User: How can a binder grip a surface where hydrophobic side chains and an exposed strand edge lie among charged loops? The target is a cupin domain-containing protein, and the design is an 82-residue minibinder.

Target: MEHWDLQTVELDDRRPRILHSARGEARSILIGLAAGEAMQDHQVHERAYVVVIAGEVDLAGTTGGPGLAAVFEPNERHAVKAVTDARLLLVLAPWPGDGHPGTRDA

Starting binder: SYYNEILDLLELLAYIQMNLGPAGAKKISDKAIEKMREDLRKNLKEIVKEYEKKGIKISKKDYEKLLDEGDKIVKKLVKENQ

The predicted pose of the binder on its target:
Amino acid sequence: MEHWDLQTVELDDRRPRILHSARGEARSILIGLAAGEAMQDHQVHERAYVVVIAGEVDLAGTTGGPGLAAVFEPNERHAVKAVTDARLLLVLAPWPGDGHPGTRDA
Amino acid sequence: SYYNEILDLLELLAYIQMNLGPAGAKKISDKAIEKMREDLRKNLKEIVKEYEKKGIKISKKDYEKLLDEGDKIVKKLVKENQ
């Protein structure tokens, strides 16, 4: 079993930190944002789950703190803006999604 | 192959980093580019540790190739954002 305390695990100034990734399953990433920073309007090929771990964010137009979560459809564009210093858990599943370069033969 | 899986992870991490920044920022600075490269190297070390826990050893040759690919990924993303 692997585990982390997402509120305290070291990011070492790495804003995205891979937590776990398994092909055919899911990919989980911890993202740190400073107050006033944004993940600009973007999309991924996978269904994306976003969970606010710490701080307050505007998550695709909904403002909230720890426990706020959303699910985005594959290729749905979305943006996140940090109101305070914040941490987000991003889970992409199934990984890789349709159309992702990693779905091609190795 | 573990090599292509790791490459995909590096591409995702770089993409996330390129899209982070002050709201409305238009251009990434040279300092931010160097930080992206350093952060990718740190993330690569963590990825290698995770694969080794699963019993997949990453050769020194592949590790060095992945470092080079990380630099190429950053250069490509910077060029695409200019």

Advisor: It has to cover the hydrophobic patch while giving partners to the polar groups it shields from water. All structures and outcomes here are computed rather than measured, with binding judged by scoring predicted interfaces. Initially, the binder's first helix lies across target P16, I18 and I29, a short strand pairs with the target's edge, and the second helix meets the loop around target R14.

User: What does L20M+G21R do?

Advisor: It is predicted to improve binding and becomes the working design. On the binder's strand, M20 keeps leucine's contacts with target L33 and M39 but leaves R15. Binder R21 retains the backbone hydrogen bond to target A38 and adds a side chain against Q40. Either mutation could supply the gain.

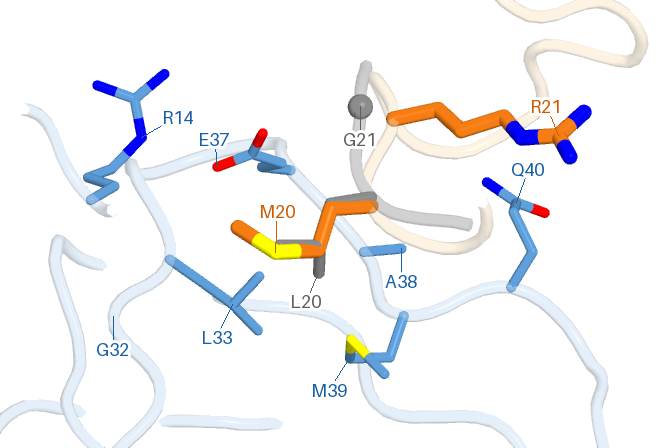
L20M+G21R near target L33, A38, M39 and Q40, with old side chains gray, new ones orange and target residues blue. Only one of the repeated predictions is pictured each time, with dashes for its possible hydrogen bonds; some don't hold up in repeat predictions, and the text doesn't count them.

User: And A23G+N43Y?

Advisor: This variant is far inferior by the score. Previously, binder A23 bonded to the backbone of target G36, and binder N43 to target R15. Now the binder cannot be placed reliably, so a looser loop or an oversized tyrosine on helix 2 is only a guess.

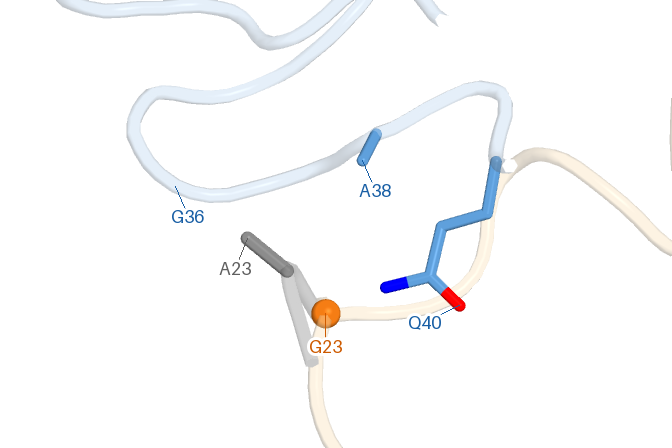
A23G beside target G36, A38 and Q40.

User: What about G24S+A25T in the loop?

Advisor: It is predicted to impair binding. Both old residues graze target Q40, while neither replacement holds a contact. Binder I16 and M20 also lose target M39, suggesting that the larger side chains disturb nearby packing indirectly.

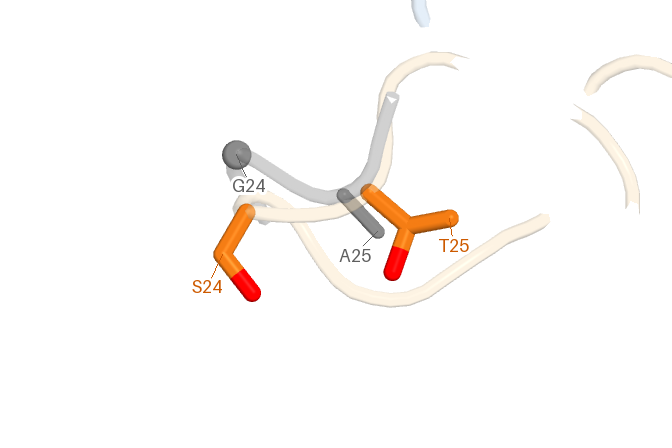
G24S+A25T, with no target residue near enough to draw.

User: How does N19H+A23Q fare?

Advisor: The score is essentially unchanged, so the working design stays. Both positions keep their backbone bonds, to target Q40 and G36 respectively, and histidine rests against target H42 as asparagine does. Glutamine's added contact with target K81 brings no evident net gain.

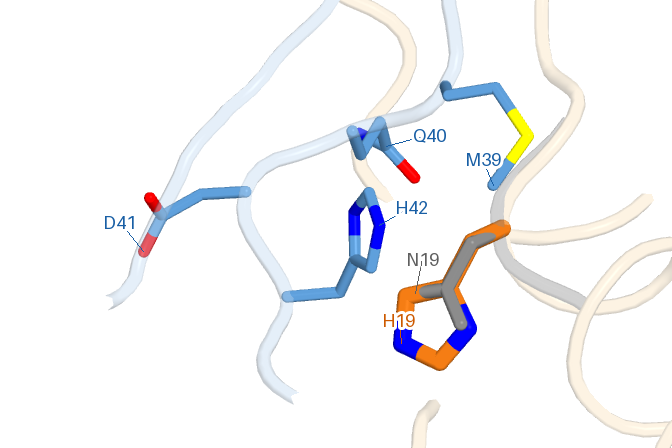
N19H beside target Q40 and H42.

User: What happens with E5D+K35I?

Advisor: The pair is inferior by the score. On helix 1, the shorter D5 still forms a salt bridge with target R23. On helix 2, isoleucine cannot replace lysine's hydrogen bond to the backbone of target D13. That loss may matter, although other contacts shift too.

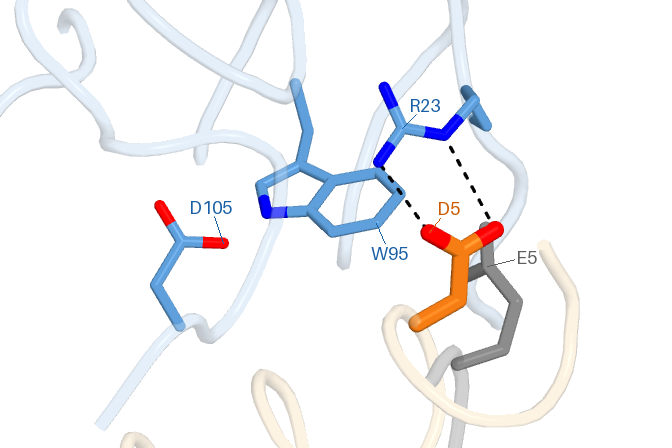
E5D near target R23, W95 and D105.

User: And R21Q+D39N?

Advisor: Predicted binding is impaired. Binder Q21 keeps the backbone bond to target A38 but lets go of Q40. Binder N39 removes a negative charge near target D12, yet any benefit seems outweighed, perhaps because packing on target M39 also disappears.

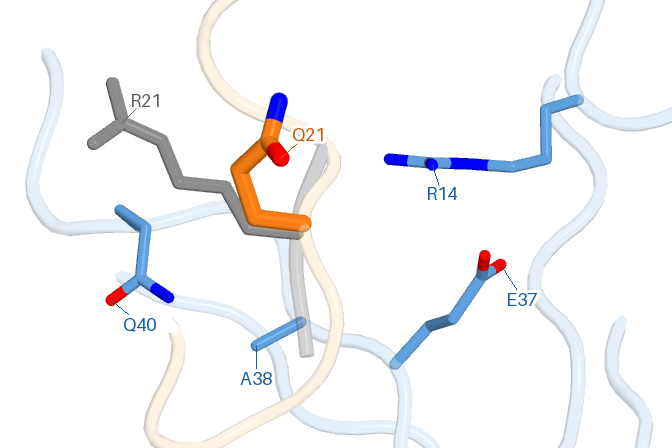
R21Q near target E37, A38 and Q40.

User: What comes of L12N+E46D?

Advisor: It is superior by the score, and both mutations carry forward. On helix 1, L12 lies against target R27 and I29, whereas N12 hydrogen-bonds to R27. Binder D8 gains a salt bridge to the same arginine, which may prefer polar neighbors. On helix 2, D46 preserves the bridge to target R15. Neither mutation is assessed alone.

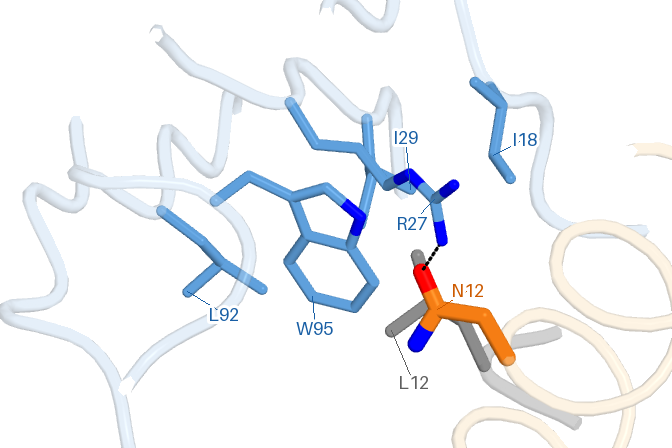
L12N among target I18, R27, I29 and W95.

User: How about M20L+R21I?

Advisor: This is predicted to impair binding severely. The old strand residues engage target L33, M39, A38 and Q40, but the variant has no dependable placement to compare. Leucine occupies position 20 in the starting binder, so suspicion falls on isoleucine or the combination.

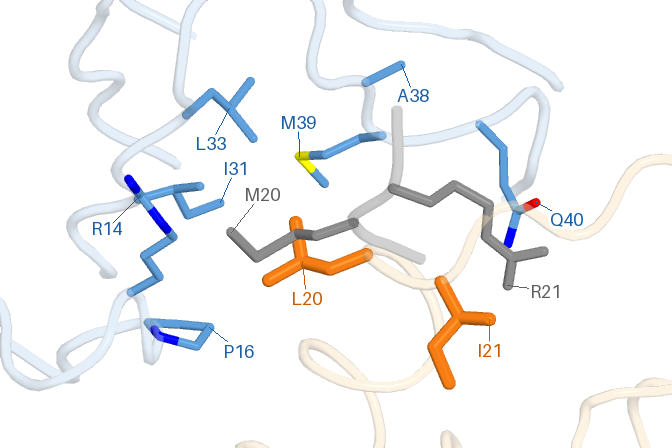
M20L+R21I near target L33, A38, M39 and Q40.

User: What does E5R+A23K give?

Advisor: An inferior score. Binder E5 forms salt bridges with target R23 and R27; arginine instead brings positive charge near R23, where repulsion is plausible. Binder K23 still touches target G36 but loses the backbone bond.

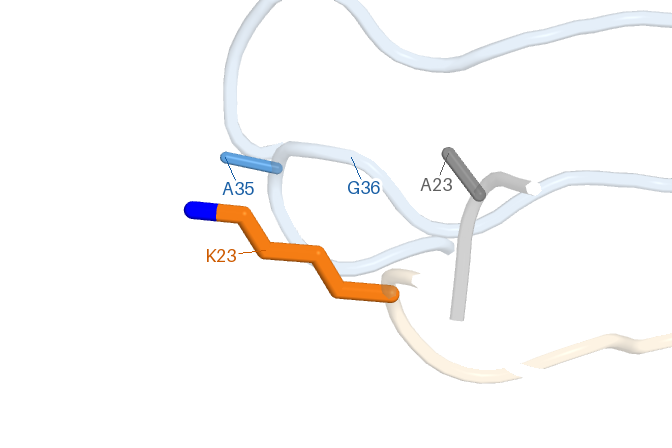
A23K near target A35 and G36, with the old binder overlaid on the new pose.

User: And R21L+P22S on the strand?

Advisor: It is predicted to impair binding. Leucine loses arginine's hydrogen bonds to target A38 and Q40. Proline's faint contact with target G36 and E37 gives way to serine brushing Q40. The strand pairing appears to loosen.

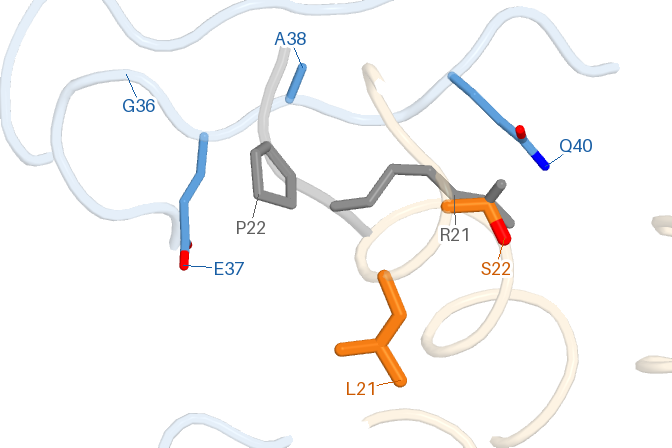
R21L+P22S beside target G36, E37, A38 and Q40.

User: What about M20R+D39E?

Advisor: By the score, it is far inferior. Binder R20 still reaches target L33 and M39 and adds hydrogen bonds, but it puts a charge in a hydrophobic spot near target R14, a likely cost. Binder E39 contacts target R15 just as aspartate does.

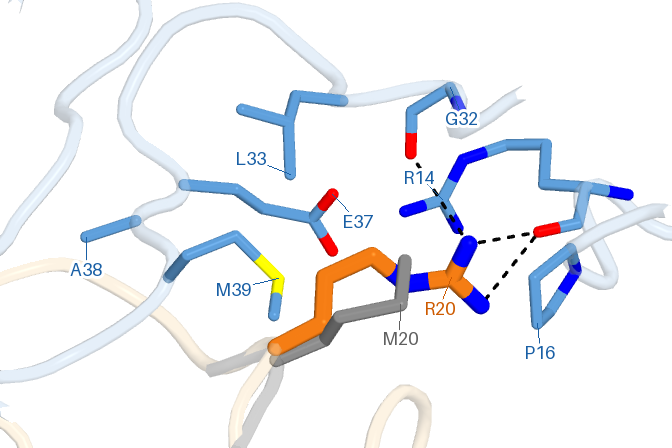
M20R among target R14, L33, E37 and M39.

User: How does L9R+K75E turn out?

Advisor: Binding is predicted to improve, making this the working design. On helix 1, R9 keeps leucine's contact with target I18, despite approaching the positive target R27. Position 75, on helix 3, holds no contact before or after. Binder K42 switches its salt bridge from target D12 to D13, but the contacts do not clearly explain the gain.

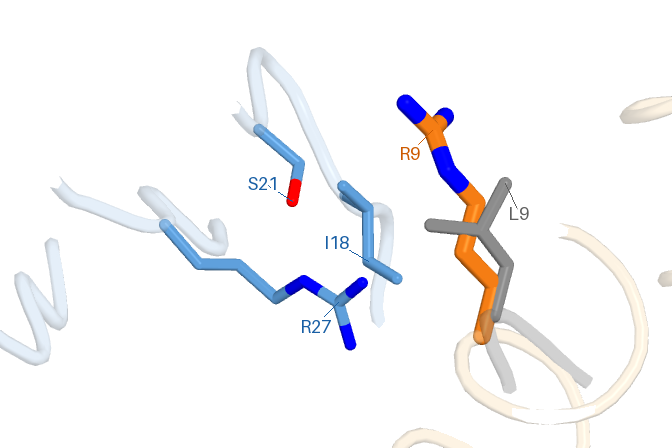
L9R near target I18, S21 and R27.

User: And E11Q+N19Y?

Advisor: This variant is inferior by the score. Neutralizing binder E11 on helix 1 removes its salt bridge to target R104. Tyrosine keeps the backbone bond to target Q40 and reaches D41, but lacks asparagine's additional hydrogen bond to Q40. Either loss could contribute.

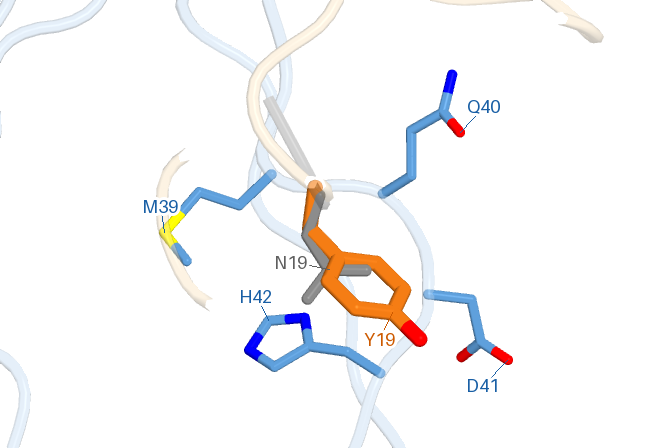
N19Y beside target Q40, D41 and H42.

User: What does N4Y+Y15E do?

Advisor: It is superior by the score, and both helix 1 mutations are kept. Binder Y4 rests against target D105, replacing a hydrogen bond to its backbone. Position 15 gives up a bond to the backbone of target Q43 and only skims H100. With polar contacts lost, the reason for the gain is unclear.

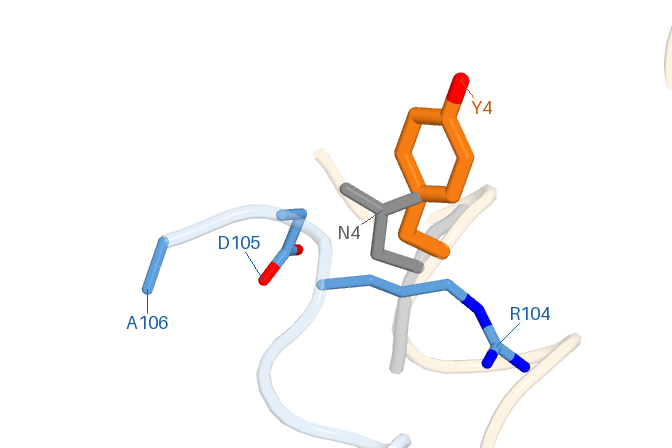
N4Y near target R104, D105 and A106.

User: How about R21K+L77F?

Advisor: It is predicted to impair binding. Lysine keeps the backbone bond to target A38 and hydrogen-bonds to Q40 instead of packing against it, while binder N19 loses its side-chain hold on Q40. Charge alone may be insufficient here, though position 77, away from the interface on helix 3, could affect the fold.

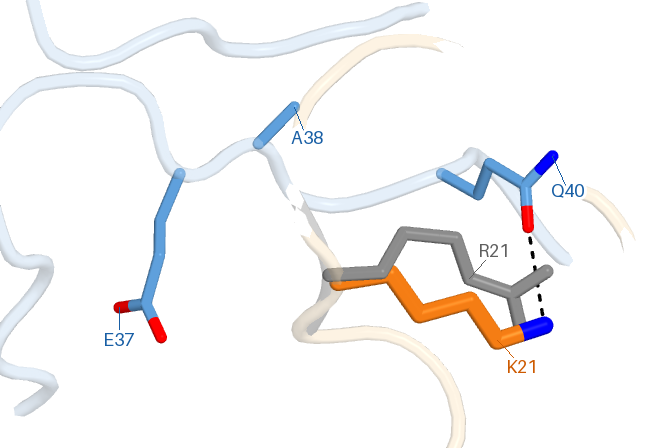
R21K beside target E37, A38 and Q40.

User: And E15D+N19H?

Advisor: The result is inferior by the score. Binder D15 no longer reaches target H100. Histidine preserves the backbone bond to target Q40 but drops asparagine's extra hydrogen bond. That bond is absent from the working design that N19H+A23Q is compared with, which may explain why histidine seems harmless there.

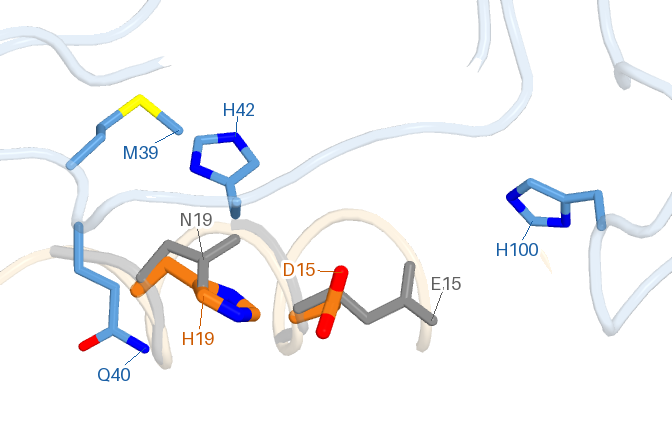
E15D+N19H near target Q40, H42 and H100.

User: Which design comes out best overall?

Advisor: The one carrying N4Y+L9R+L12N+Y15E+L20M+G21R+E46D+K75E. It is far superior to the start by the score, and its interface is confidently predicted.

Final binder: SYYYEILDRLENLAEIQMNMRPAGAKKISDKAIEKMREDLRKNLKDIVKEYEKKGIKISKKDYEKLLDEGDKIVEKLVKENQ

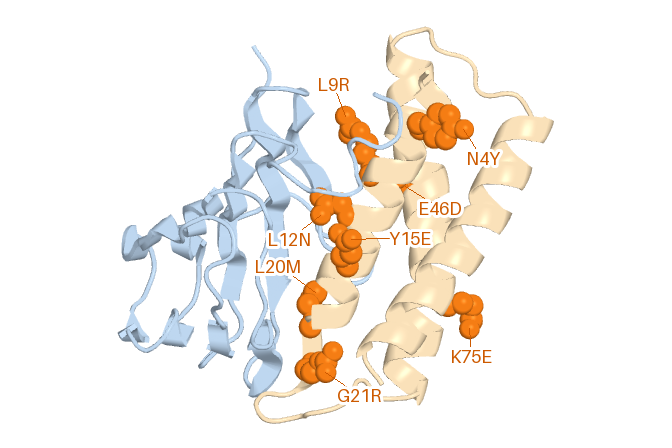
The final complex, with the target pale blue, the binder pale orange and side chains that differ from the start as orange spheres.

User: What does this target want from a binder?

Advisor: The predictions favor backbone pairing and a hydrophobic center with polar surroundings. Binder N19, R21 and A23 pair with target Q40, A38 and G36, and asparagine at 19 and arginine at 21 also engage Q40 through their side chains. Hydrophobic binder L13, I16 and M20 together cover target P16, I18, I29, I31, L33 and M39.

Around that center, the target's arginines mostly meet acids and amides: binder D8 and N12 at target R27, binder E11 at target R104, and binder N43 and D46 at target R15. Binder lysines K35 and K42 hold target D13.

The predictions argue against charge at binder position 20, aliphatic replacements at 21, a positive residue at 5, enlarging 24 and 25 together, and combining glycine at 23 with tyrosine at 43. Because the mutations come in pairs, each preference at a single position remains an inference.